Designing a nanobody against acyl carrier protein phosphodiesterase

The starting design is a nanobody that rests against a helical surface of its target, acyl carrier protein phosphodiesterase, mainly through its CDR3 loop. The structures and binding effects described here are model predictions, and experiments might show something different.

Target sequence: MNYLAHLHLGGQRPGQLLGSLYGDFVKGRLQGQFDPEIEAAIQLHRSIDVFTDRHPLVDVALSRFSLTRRRYAGIVLDVFFDHCLARDWTLYADRSLELFTSDVYRVLSNEPQLPERLARIAPHMMANDWLGSYQEFDVLEQVLRGISRRLSKPEELAAAMQELRVLYEPLSEDFRLFYPLLQNFSQNHQTA

Starting nanobody: QVQLVESGGGSAQPGGSLRLSCAVSGSNIDVYESGWFRQAPGKQRELVARIRLFPGTTNYADSVKGRFTISRDNGWNTVYLQSNSLKPEDSAVYYCNVDIVFPNDWDDYEYWGQGTQVTVSS

Numbering runs sequentially along each chain, with no antibody scheme. In CDR3, the binder's W106 sits in a largely hydrophobic pocket formed by target Y3, L21, F25, I121, M125, W130 and L131. Beside it, binder D105, D107 and D108 form salt bridges with the target's arginines, while CDR1 and CDR2 approach target H124. Each variant is compared with the parent sequence, the best design up to that point, and all substitutions are in the binder.

What does D30G+Y109F do, given that D30 in CDR1 grazes target H124 and N128, while Y109 in CDR3 lies against target R149 and hydrogen-bonds to R150? Predicted affinity is lower. The variant has no reliable pose, so its contacts are unknown. Phenylalanine keeps the ring but lacks the hydroxyl, which may cost the bond to R150.

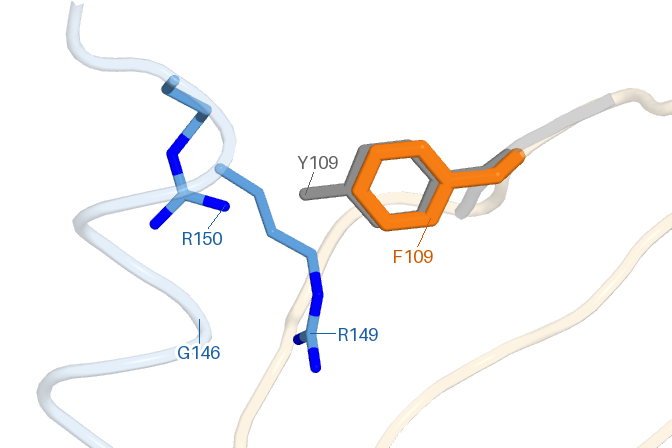
Y109F is overlaid on the parent's pose near target G146, R149 and R150, with the old side chain gray, the new one orange and target residues blue. The close-ups each come from a single predicted structure, whose polar contacts are dashed; the discussion ignores those that don't recur across predictions.

How does D30W+D105L fare, replacing that peripheral D30 and the D105 that touches target G146 and forms salt bridges with R149 and R150? The predicted loss is large, and the binder's placement becomes uncertain. Leucine cannot pair with arginine, a likely cost, though the bulky tryptophan may contribute.

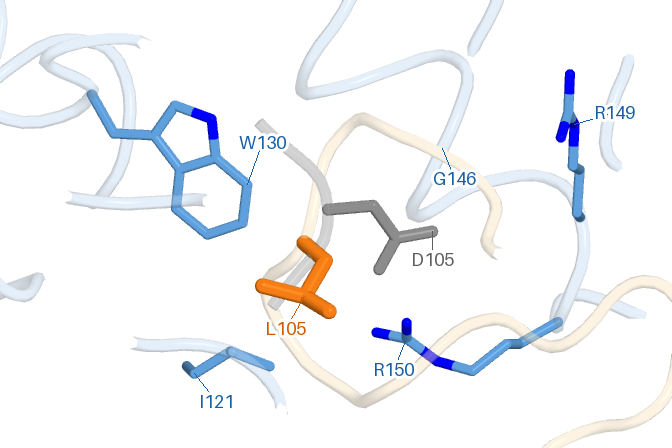
D105L is shown with target G146, R149 and R150.

L53 in CDR2 brushes target H124, while N104 in CDR3 contacts target W130, Q142 and V143 and hydrogen-bonds to S133. What follows from L53M+N104S? Predicted affinity is much lower, with no dependable pose. Serine may be too short to fill the space asparagine occupies, but its effect cannot be separated from the methionine's.

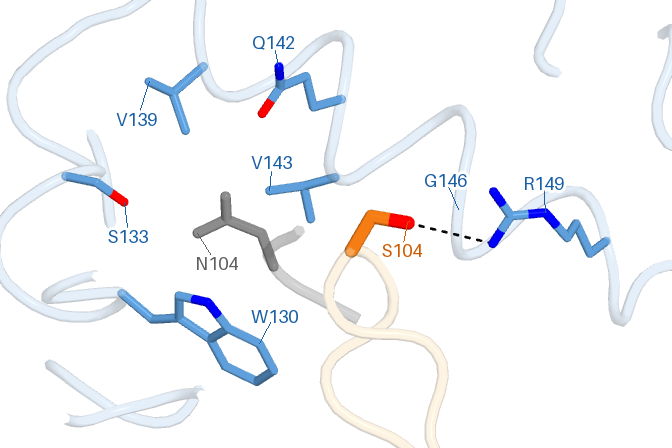
N104S appears among target W130, S133, Q142 and V143.

What about Y32V+P103G, where Y32 in CDR1 leans on target H124 and P103 in CDR3 only skims target W130 and Q142? This is a predicted loss, and the binding geometry is unresolved. Glycine in place of proline may loosen CDR3, and valine may suit the local shape of CDR1 poorly.

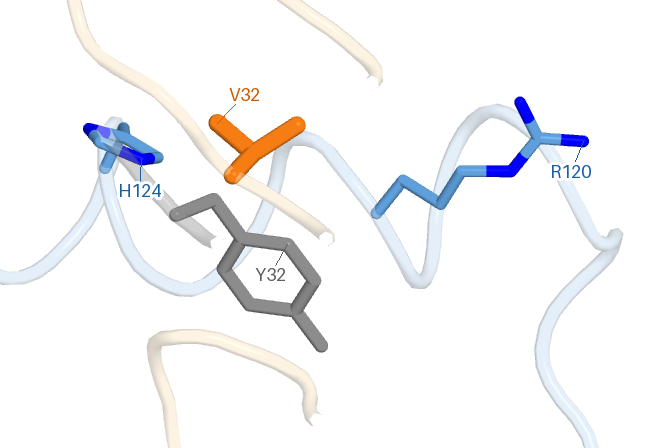
Y32V is drawn beside target R120 and H124.

Where does P103V+D105Y lead, changing the same lightly contacting proline and the aspartate paired with target R149 and R150? It brings a large predicted loss and no trustworthy pose. Tyrosine, like leucine, removes a negative charge beside the arginines, and the loop may also miss proline's rigidity.

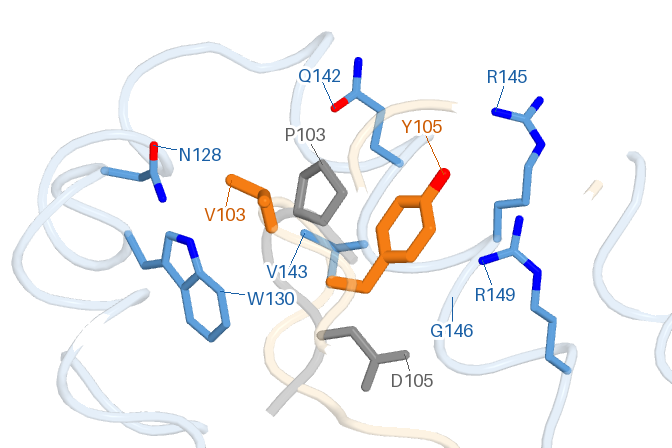
P103V and D105Y are shown near target W130, Q142, G146 and R149.

D30 lies at the rim by target H124 and N128, and D108 in CDR3 rests against target R120 in a salt bridge. What is the effect of D30F+D108E? Predicted affinity falls, and the complex cannot be modelled with confidence. Glutamate keeps the charge, so either its extra length or the phenylalanine at the rim may be unwelcome.

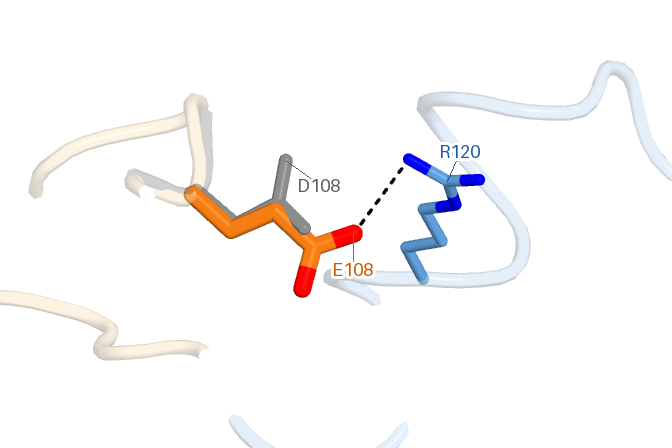
D108E is shown with target R120.

What happens with F54A+F102H, when F54 in CDR2 lies against target P123 and H124, and F102 in CDR3 against target R149? Predicted affinity drops sharply, leaving the pose in doubt. Alanine removes a ring and histidine supplies a smaller, more polar one, so reduced nonpolar contact is a plausible cause.

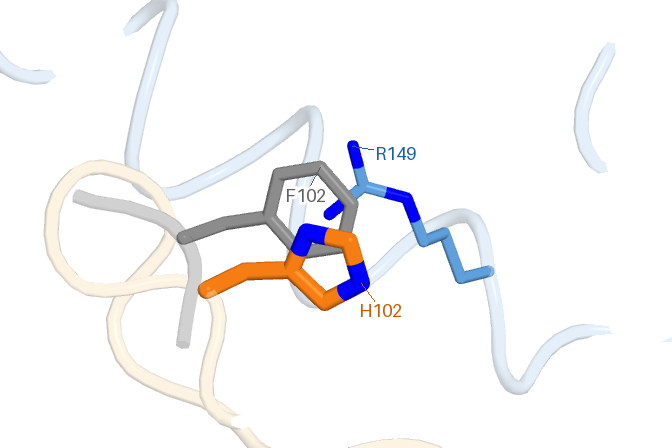
F102H is drawn next to target R149.

How does Y32R+Y109K compare, exchanging the tyrosine on target H124 and the tyrosine at target R149 and R150? The result is a large predicted loss without a settled pose. Both substitutions bring positive charge toward an arginine-rich surface, which probably repels them.

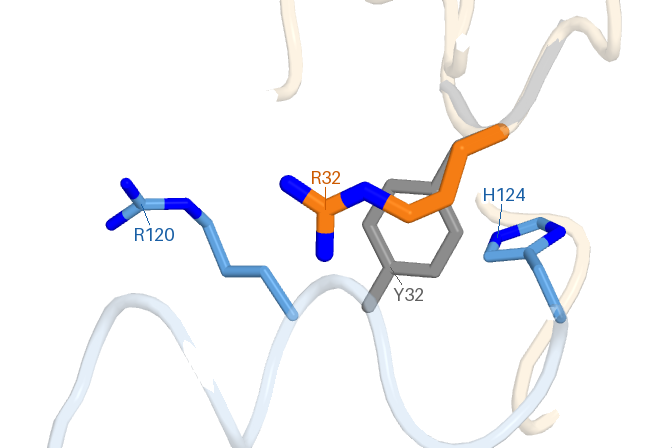
Y32R is overlaid on the parent's pose beside target R120 and H124.

W106 fills the target's hydrophobic pocket and makes a backbone hydrogen bond with target R117, while Y109 meets target R149 and R150. What comes of W106M+Y109D? Predicted affinity is far lower, and no credible placement emerges. Methionine probably cannot fill the pocket as the broad indole ring does. Aspartate suits arginine in charge, but gives up tyrosine's flat surface.

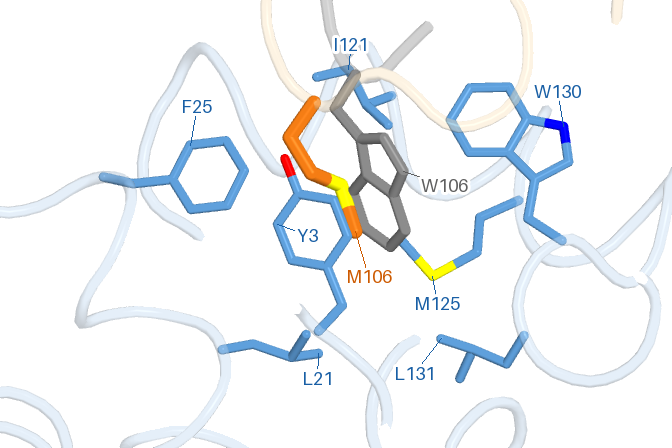
W106M is shown among target Y3, L21, F25, I121, M125, W130 and L131.

What does D30G+V31I do in CDR1, where D30 grazes target H124 and N128 and V31 has no steady contact? It gives a predicted gain and becomes the parent sequence. G30 still brushes target H124, and I31 makes a backbone hydrogen bond with that histidine. Elsewhere, binder D99 gains a salt bridge with target R120, V101 reaches target I121, and Y32 now rests on R120. Binder F54 loses its contact with H124, and D107 loosens against target R117.

These scattered changes suggest that the loops settle differently, perhaps helped by glycine's flexibility. Neither substitution can take sole credit, but G30 is evidently acceptable here, which casts suspicion on Y109F in the earlier D30G+Y109F variant.

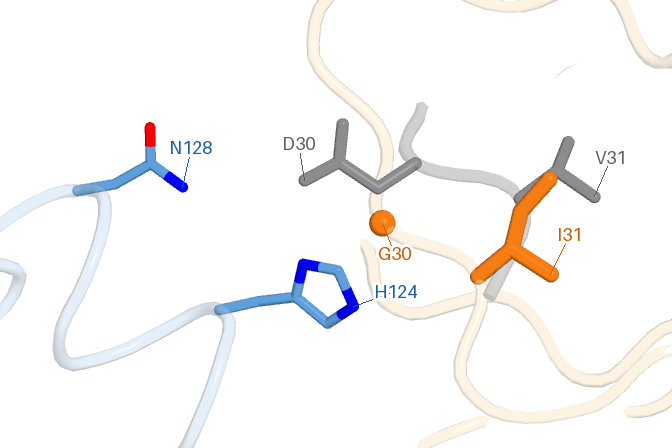
D30G and V31I appear with target H124 and N128.

I31 now bonds with target H124, and N104 still contacts target W130, Q142 and V143 and bonds to S133. How does I31Y+N104Q fare? A large predicted loss follows, with the pose undetermined. Glutamine's longer reach may misplace the amide, or tyrosine may disturb CDR1.

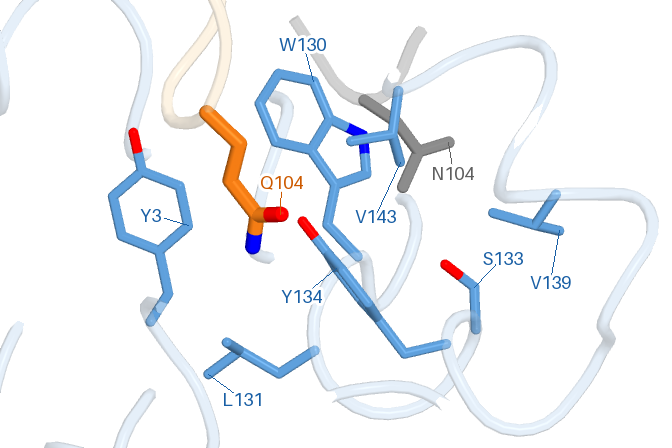
N104Q is overlaid on the parent's pose near target W130, S133 and V143.

What is the effect of F102I+Y109G, given that both original rings lie against target R149 and Y109 also bonds to R150? Predicted affinity is much lower, and the binder has no convincing position. Aromatic faces can stack against arginine's flat, charged group, and losing them probably leaves R149 poorly covered.

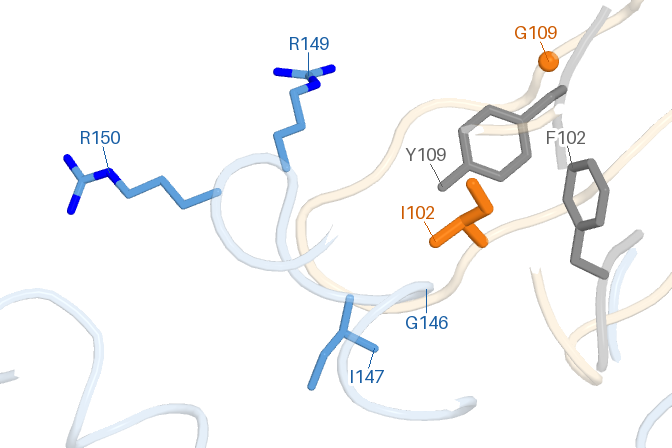
F102I and Y109G are drawn with target G146, R149 and R150.

Y32 rests on target R120, while D107 in CDR3 only lightly meets target R117, I121 and R150. Where does Y32D+D107N lead? The predicted loss is large, and the docking is uncertain. Asparagine removes a charge that may attract the arginines even at a distance, while aspartate at position 32 may be a poor replacement for a nonpolar surface.

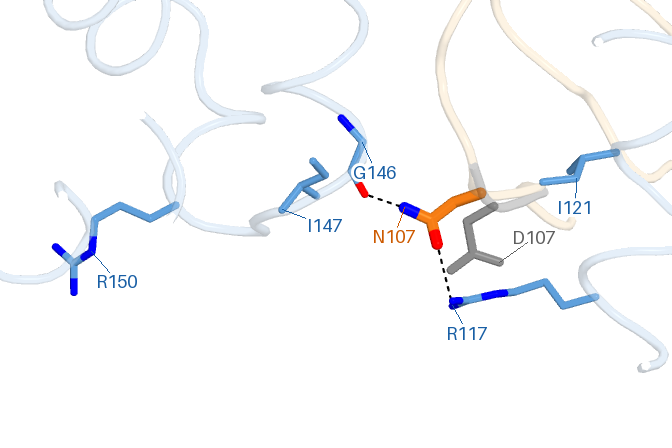
D107N is shown near target R117, I121 and R150.

What about D99Q+N104H, changing the CDR3 aspartate paired with target R120 and the asparagine bonded to target S133? Predicted affinity is essentially unchanged, and the parent sequence stays. Q99 makes no steady contact. H104 loses the bond to S133, but keeps target W130, Q142 and V143 and adds V139. The ring's extra contact may offset the lost polar interactions, or those may contribute little.

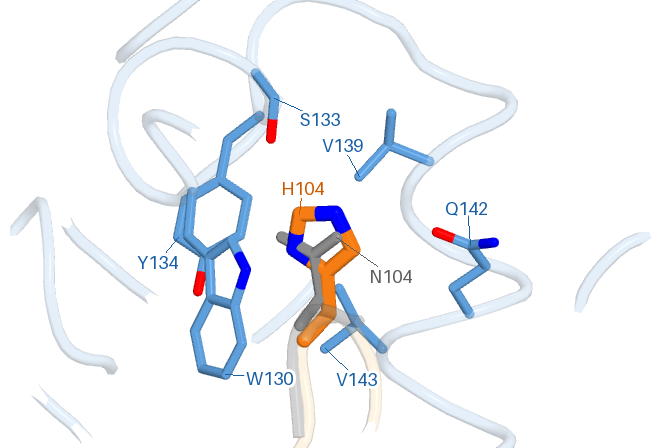
N104H appears among target W130, S133, V139, Q142 and V143.

How does Y32W+D107V compare, replacing the tyrosine on target R120 and the aspartate loosely held near target R117 and R150? Predicted affinity falls steeply, with no reliable pose. Valine again removes the charge at position 107, and tryptophan may crowd CDR1.

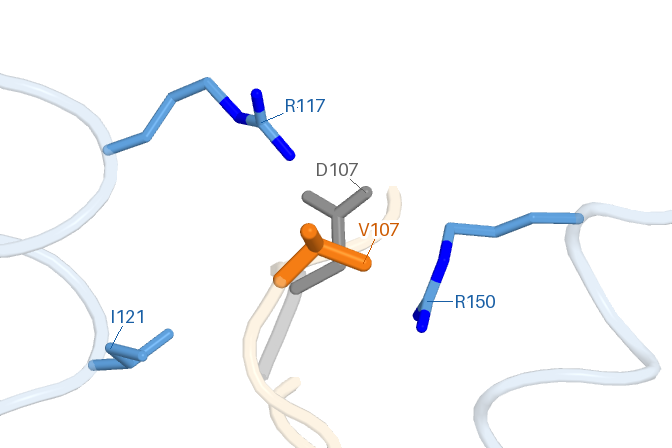
D107V is drawn with target R117, I121 and R150.

What follows from Y32W+P103E, which alters that same tyrosine and the proline skimming target W130 and Q142? This too is a large predicted loss with an unresolved pose. Tryptophan at position 32 is common to both variants, though neither isolates it. Every replacement of P103 has also accompanied a loss, suggesting a role in loop shape.

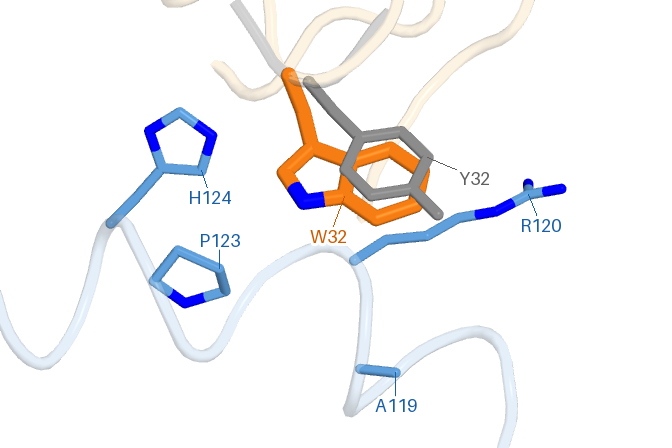
Y32W is shown beside target A119, R120, P123 and H124.

In this parent, D105 touches target G146 and pairs with R149, while D108 pairs with target R120. What does D105W+D108L do? Predicted affinity is far lower, and the placement is doubtful. Hydrophobic side chains cannot form these salt bridges, which is the likeliest explanation.

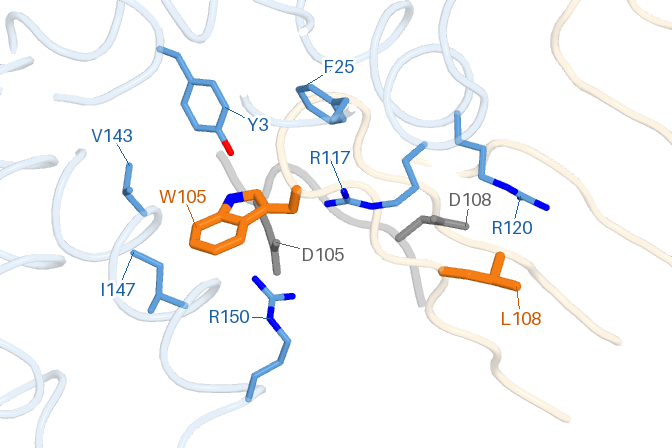
D105W and D108L are overlaid on the parent's pose near target R117, R120 and R150.

What happens with Y32P+V101I, where Y32 lies on target R120 and V101 in CDR3 contacts target I121, H124 and W130? The predicted gain is large, and both substitutions are carried forward. P32 and I101 touch the same target residues as their predecessors, while binder D108 loses its close packing against R120 but keeps the salt bridge. The contacts alone do not explain the gain. Isoleucine may fill the hydrophobic patch more snugly, and proline may fix CDR1 in a useful shape.

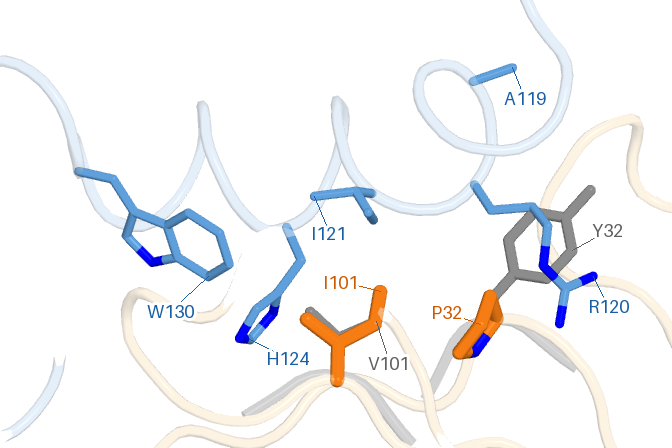
Y32P and V101I are shown with target R120, I121, H124 and W130.

The best design overall is therefore D30G+V31I+Y32P+V101I. Its predicted affinity is much higher than the starting design's, and its interface is modelled with moderate confidence.

Final nanobody: QVQLVESGGGSAQPGGSLRLSCAVSGSNIGIPESGWFRQAPGKQRELVARIRLFPGTTNYADSVKGRFTISRDNGWNTVYLQSNSLKPEDSAVYYCNVDIIFPNDWDDYEYWGQGTQVTVSS

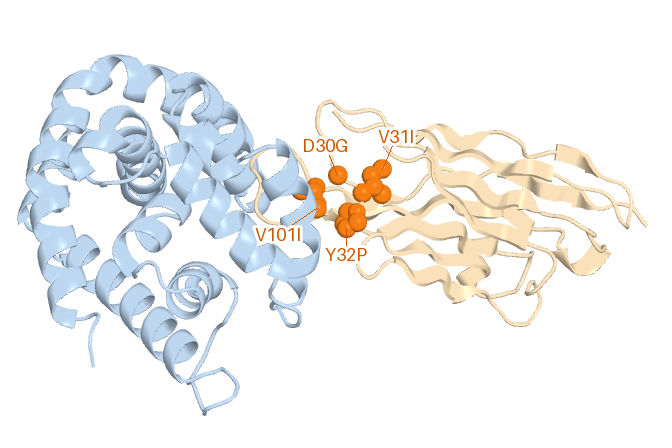
The final complex shows the target in pale blue, the binder in pale orange and the side chains that differ from the start as orange spheres.

The predictions favor a hydrophobic center in CDR3 with acidic residues around it. Binder W106 fills the pocket and, in the final design, hydrogen-bonds to target Y134, while I101 covers target I121, H124 and W130. Aspartates at binder positions 105, 107 and 108 meet target R149 and R150, R117, and R120 respectively, with binder E33 and D99 also pairing with R120. Binder F102 and Y109 lay aromatic faces against target R149, and Y109 bonds to R150.

Binder position 104 suits asparagine, or histidine at least alongside D99Q. In CDR1, the favored combination is G30, I31 and P32, with binder N28 making a backbone hydrogen bond to target H124. The predictions discourage neutralizing D105, D107 or D108, shrinking W106, replacing P103, F102 or Y109, placing bulky rings at positions 30 and 31 or tryptophan at 32, and bringing positive charge near the target's arginines. Because every variant combines substitutions, these preferences for individual positions remain inferences.